Nanobody variants against a DUF2442 domain-containing protein

Target, a DUF2442 domain-containing protein from Pseudomonadota: MTPTAINIITAEQVGDFRIRLEFDDRTEQTVDFKPFLTHALHPDIRAWLDPARFATFRLEYGELVWGDYDLCFPVIDLYRNQIEHSASLEAVA

Starting nanobody: QLQLVESGGGLVQAGGSMRLSCAASRNYGGGYDGWHRQAPGKQRELVAKIEYDYTYYADSVKGRFTISRDNTKNTVYLQMNSLKVEDTAVYYCAAFVYEGARFYWGQGTQVTVSS

Co-folded model of the target and the binder:
Amino acid sequence: MTPTAINIITAEQVGDFRIRLEFDDRTEQTVDFKPFLTHALHPDIRAWLDPARFATFRLEYGELVWGDYDLCFPVIDLYRNQIEHSASLEAVA
Amino acid sequence: QLQLVESGGGLVQAGGSMRLSCAASRNYGGGYDGWHRQAPGKQRELVAKIEYDYTYYADSVKGRFTISRDNTKNTVYLQMNSLKVEDTAVYYCAAFVYEGARFYWGQGTQVTVSS
């Protein structure tokens, strides 16, 4: 049996870079995006550290999205509150 | 740079089947692969996705479409059964890349379902 993916049903900004997410299994997470955005090596990703730009998030098909998928995260990573490994990607191979 | 190439599209009669493939140019370890589609005059919509070993299907295709991934070939598939005219669209594959927390998109493959 393949597990069904979890979806986000609500997203509410509760801080400068903090969003409270409710998932369709009624679990909630409050995710702080500031550590990820601060540590990101790519300038296009760091550009989202502007509070006005960050606030433009939306839900599309149960996914948290900015722009035309210009910043987004796998929903499972949000559900587990584990987006830091994306921010810690080694720039040197 | 990651490149995604779709294949397998074309013309098919309603009720038929078709399998789309999305081959990636390298291993990207992103934990997300998906198929979106865009019909003429409509917005692009999510059809199916895999996040790690979890799957999602849009209500309009549930029970008819199956997404799968072959990690040894860096390839994602969309098996489409019981095709309907309303499934006519350009199908795009998408992959998440942790390197930049964004999606990469393929060029699209046309699927045309005739009645």

The site centered on the target loop from Asp68 to Pro74 and the helix that follows. The nanobody's CDR3 lay against target Cys72, Pro74 and Asp77, CDR2 met the helix and N-terminus, CDR1 reached target Glu63, and the framework covered target Tyr61 and Tyr69.

Residues are numbered sequentially along each chain and belong to the nanobody unless assigned to the target. Each mutant was built on and compared with the best design so far, called the parent. All structures and binding effects were computed predictions, not measurements.

The predicted effect of Tyr54→Arg with Glu99→Ser on binding was neutral. In CDR2, Tyr54 had rested against target Pro3, Ala5 and Ile76. Arginine gave up the isoleucine but hydrogen-bonded to the backbone of target Thr4, possibly an even trade. Position 99 in CDR3 only grazed the target with either side chain. Neither edit was kept.

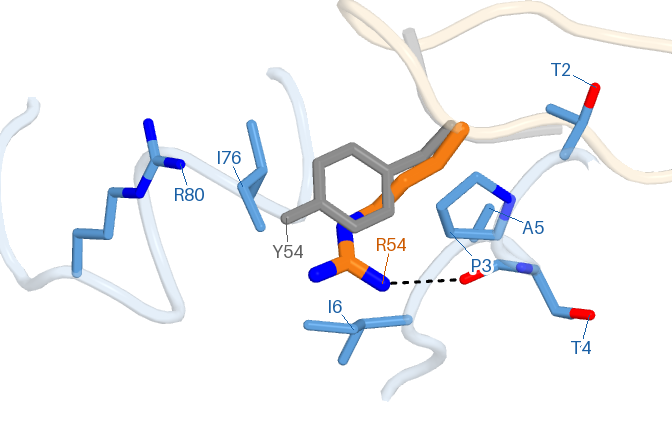
Tyr54→Arg near target Pro3, Thr4, Ala5 and Ile76, with the old side chain gray, the new one orange and target residues blue. In every panel, a dashed line is a polar contact in that particular model; the discussion ignores those that don't recur across predictions.

For Gly31→Tyr, the computed verdict was strongly favorable. This CDR1 glycine had made no stable contact, whereas tyrosine reached target Glu90. Phe96 and Tyr98 also gained contact with target Phe73, suggesting that the added ring helped seat CDR3. This mutant became the parent.

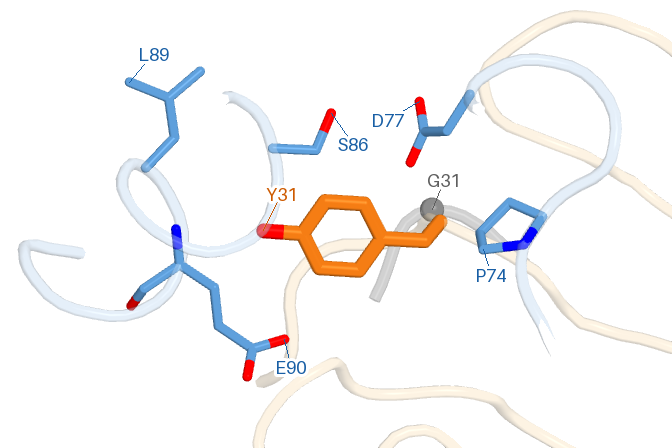
Gly31→Tyr near target Pro74, Asp77, Ser86, Leu89 and Glu90.

Given Asp33→Glu, the model expected greatly diminished binding. Neither acid made steady contact from this CDR1 position, yet Tyr98 lost its hold on target Ile83, Ala87 and Glu90. The longer side chain may have disturbed the nanobody's own loops, though its contacts offered no direct explanation. Asp33 stayed.

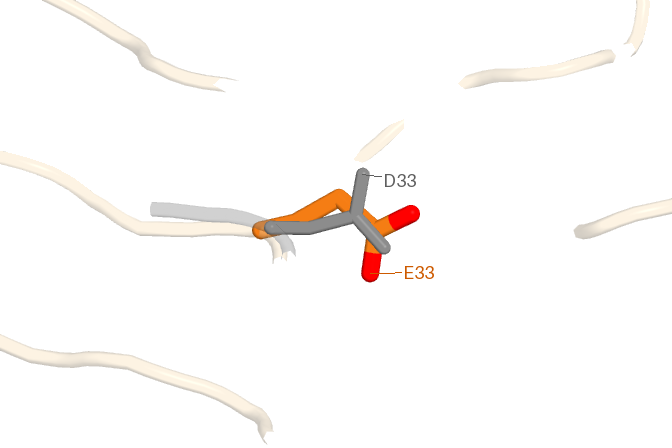
Asp33→Glu, with no target residue close enough to be drawn.

For Val97→Leu, the model expected binding to rise. Valine in CDR3 had only brushed target Glu90, while leucine settled against it, probably through its longer reach. The gain came despite the loss of a salt bridge between Arg102 and target Asp70. Leu97 was carried forward.

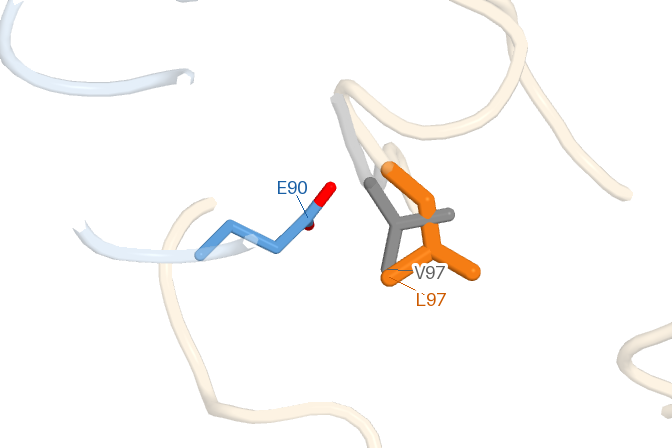
Val97→Leu beside target Glu90.

Versus the parent, the Tyr98→Asn mutant was predicted to be much the weaker binder. This CDR3 tyrosine had nestled among target Phe36, Phe73, Pro74, Ile83, Ser86 and Ala87 while hydrogen-bonding to target Asp77. Asparagine merely skimmed target His85 and was presumably too small and polar for that largely nonpolar pocket. The edit was dropped.

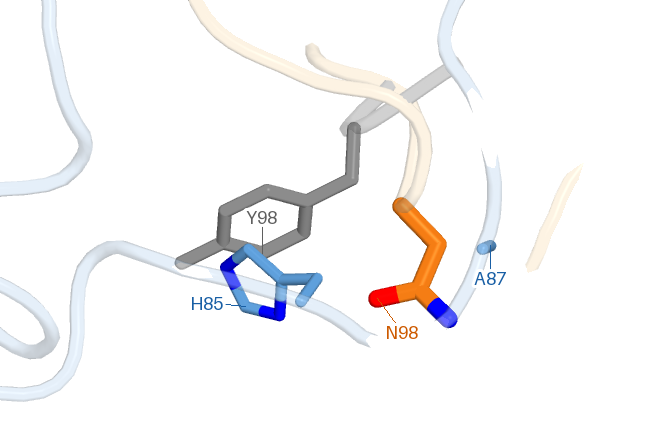
Tyr98→Asn near target His85 and Ala87, with the parent overlaid on the mutant's pose.

Tyr98→Arg likewise made a far looser binder in the model. Arginine formed a salt bridge with target Asp77 and still touched target Ser86, but the ring's nonpolar contacts disappeared. Charge pairing apparently could not replace aromatic packing, and Tyr98 was retained.

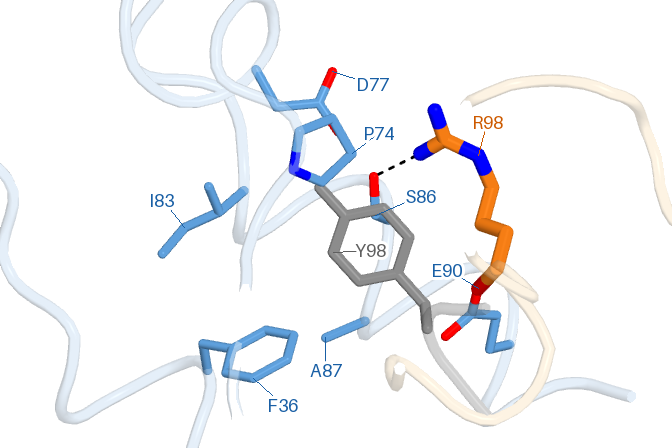
Tyr98→Arg among target Phe36, Pro74, Asp77, Ile83 and Ser86.

The computed effect of Tyr52→Ser with Tyr54→Ile was strongly negative. Both CDR2 rings had leaned on target Ile76, and Tyr52 had hydrogen-bonded to target Asp77 and Ser86. The mutant could not be placed reliably, so its contacts were unknown. Lost aromatic surface was a plausible cause, but neither edit could be singled out. Both were discarded.

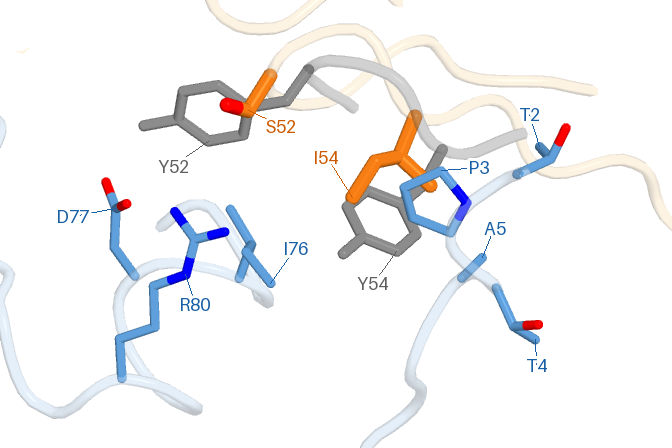
Tyr52→Ser and Tyr54→Ile near target Pro3, Ala5, Ile76 and Asp77.

For Tyr31→Asp with Lys49→Gly, the predicted verdict was strongly unfavorable. Tyr31 had lain against target Glu90, and Lys49 in CDR2 had formed a salt bridge with target Glu63. No trustworthy binding arrangement emerged. Placing an acid near one glutamate and removing the other's partner could each have contributed. The parent stood.

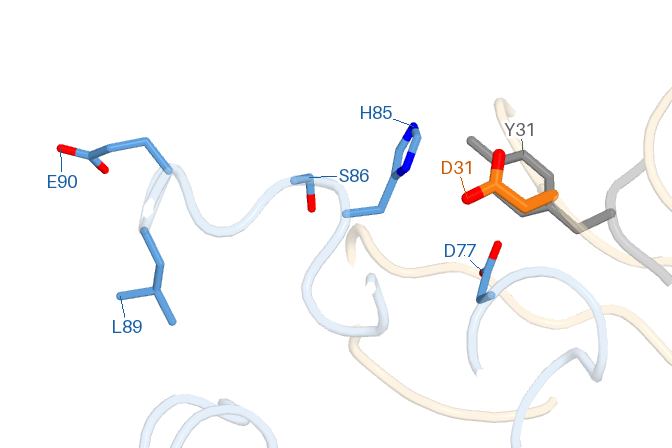
Tyr31→Asp near target Asp77, Ser86 and Glu90.

Given Asp53→Glu with Phe103→Leu, the model expected improved binding. In CDR2, the longer glutamate turned a glancing contact with target Pro3 into packing. In CDR3, leucine preserved the backbone hydrogen bond to target Tyr69 and the packing against target Tyr69 and Cys72. Tyr32 also met target Pro74, and Arg102 regained its salt bridge. The credit could not be divided, and both edits entered the parent.

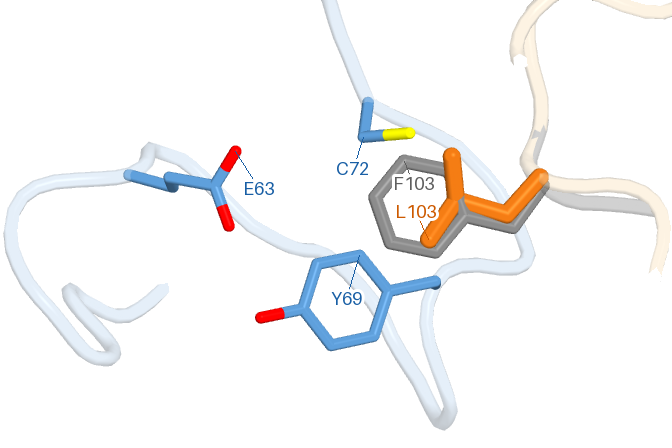
Phe103→Leu near target Glu63, Tyr69 and Cys72.

For Tyr54→His with Arg102→Gly, the model expected binding to fall sharply. The smaller histidine ring kept target Pro3 and Ile76 but lost target Thr4 and Ala5. Glycine gave up the salt bridge to target Asp70 and may have made CDR3 too flexible. Either edit could have been responsible, and neither was kept.

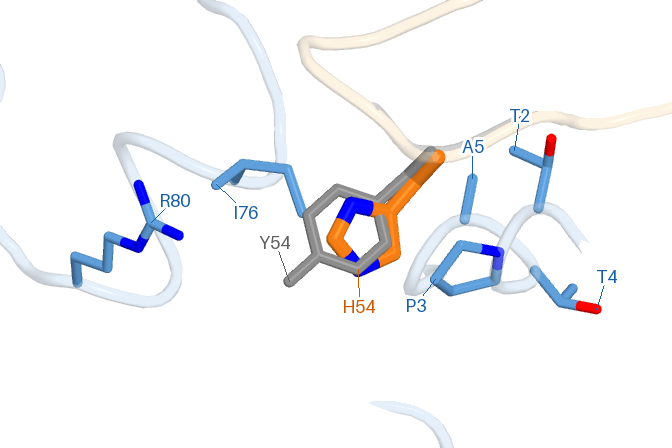
Tyr54→His near target Pro3, Thr4, Ala5 and Ile76.

Versus the parent, Glu99→Ser alone was predicted to give an about equally good binder. Both residues made a backbone hydrogen bond with target Glu90, so the acidic side chain seemed to add little. The parent kept Glu99.

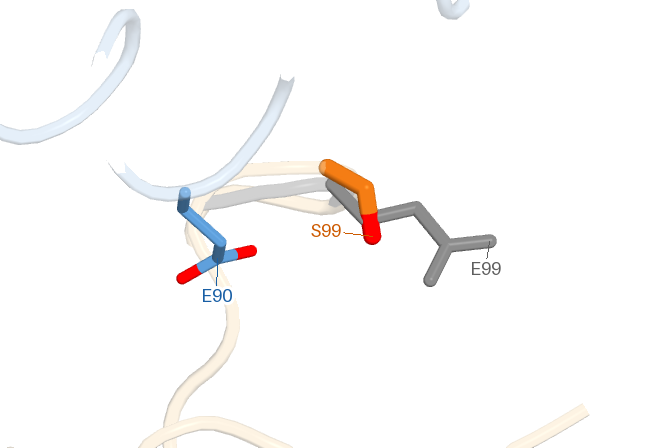
Glu99→Ser beside target Glu90.

Gly100→Asn was predicted to make the nanobody a much looser binder. Glycine in CDR3 had made only faint contacts, whereas asparagine packed against and hydrogen-bonded to target His42. However, Tyr98 lost contact with target Phe73 and Glu90. The new bond probably came at the expense of a loop shape that glycine allowed, and the edit was dropped.

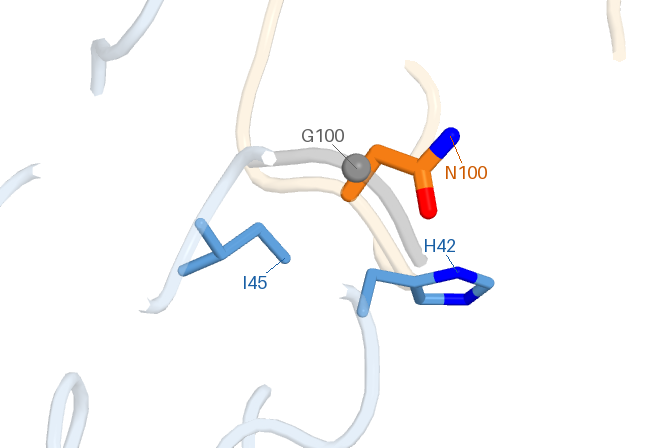
Gly100→Asn near target His42 and Ile45.

The modelled effect of Tyr32→Arg with Lys49→Tyr was strongly negative. The pair replaced two partners of target Glu63: Tyr32 in CDR1, which supplied a hydrogen bond, and Lys49, which supplied a salt bridge. The new arginine apparently did not compensate, although the mutant's placement was too uncertain to interpret. Neither edit was retained.

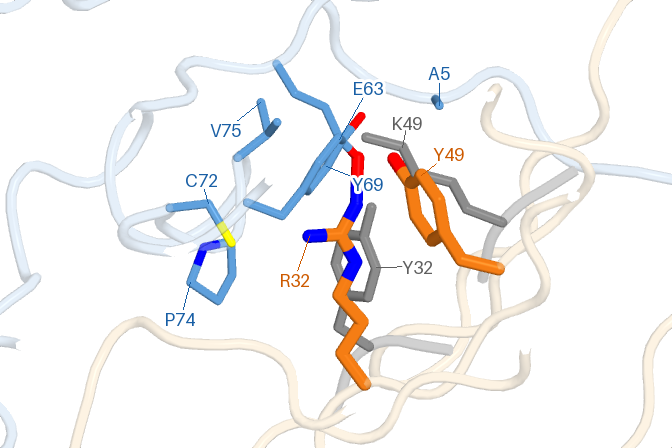
Tyr32→Arg and Lys49→Tyr near target Glu63, Tyr69 and Pro74.

For Glu99→Met with Arg102→Tyr, the computed verdict was strongly unfavorable. Position 99 traded its backbone bond with target Glu90 for packing against target His85, while position 102 left target Asp70 for target His42 and Ile45. In CDR2, Thr55 lost its backbone bonds to target Pro3 and Ala5, suggesting a wider shift of the interface. The parent was unchanged.

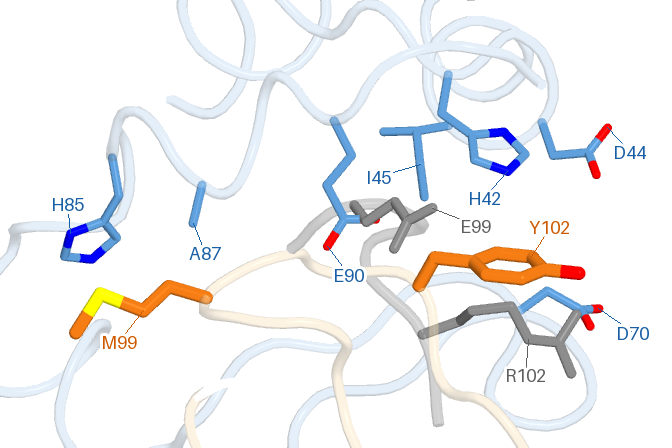
Glu99→Met and Arg102→Tyr near target His42, Ile45, Asp70, His85 and Glu90.

Given Glu51→Val, the model expected essentially unaltered binding. This CDR2 glutamate had hydrogen-bonded to the backbone of target Val75 and Ile76, but sat near the like charge of target Glu63. Valine made no lasting contact, and Tyr52 released target Asp77. Relief of the repulsion, with renewed contact between Tyr31 and target Glu90, may have offset these losses. Glu51 stayed.

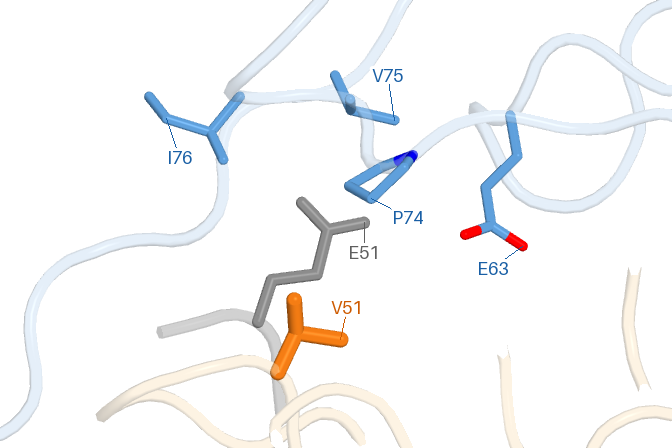
Glu51→Val near target Glu63, Pro74, Val75 and Ile76.

For Leu97→Asn with Arg102→Tyr, the model expected binding to fall steeply. Asparagine lost the leucine's contact with target Glu90, and tyrosine touched target Asp70 without pairing with its charge. Tyr98 also slipped from target Ser86 and Ala87. The edits may have unseated CDR3, though their shares were unresolved, and both were discarded.

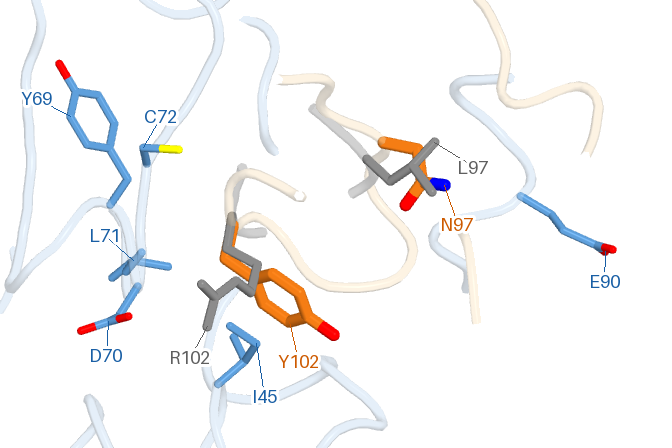
Leu97→Asn and Arg102→Tyr near target Ile45, Asp70 and Glu90.

The best design carried Gly31→Tyr, Asp53→Glu, Val97→Leu and Phe103→Leu. It had a confidently modelled interface and was predicted to bind far better than the start.

Final nanobody: QLQLVESGGGLVQAGGSMRLSCAASRNYGGYYDGWHRQAPGKQRELVAKIEYEYTYYADSVKGRFTISRDNTKNTVYLQMNSLKVEDTAVYYCAAFLYEGARLYWGQGTQVTVSS

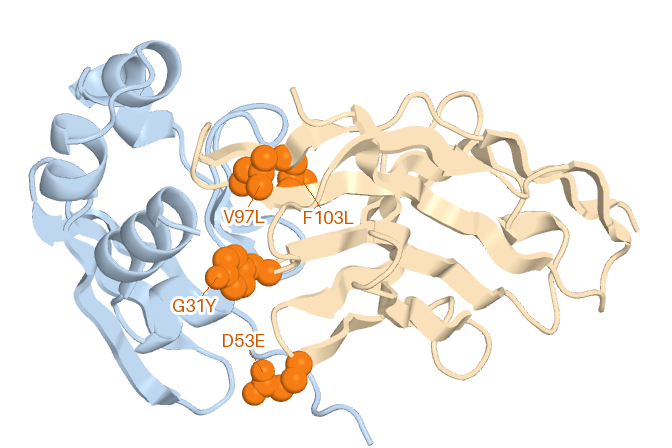
The final complex, with the target pale blue, the nanobody pale orange and side chains that differ from the start as orange spheres.

Overall, the predictions favored a binder anchored by Tyr98, its ring against target Phe36, Phe73, Pro74 and Ile83 and its hydroxyl available to target Asp77. Around it they preferred tyrosine to glycine at 31, although its contact with target Glu90 did not persist, and leucine to valine at 97. The best design also held target Glu63 with Tyr32 and the positive Lys49, target Ile76 with rings at 52 and 54, and target Asp70 with Arg102, while Glu53 met target Pro3 and the nonpolar Leu103 covered target Tyr69. Those positions were tested only in pairs, and arginine was tolerated at 54. Serine at 99 and valine at 51 were also acceptable.

The predictions argued against replacing the ring at 98 with a small polar or charged side chain, lengthening Asp33, or putting asparagine in place of Gly100. A new hydrogen bond or salt bridge did not pay when it came with poorer packing at position 98.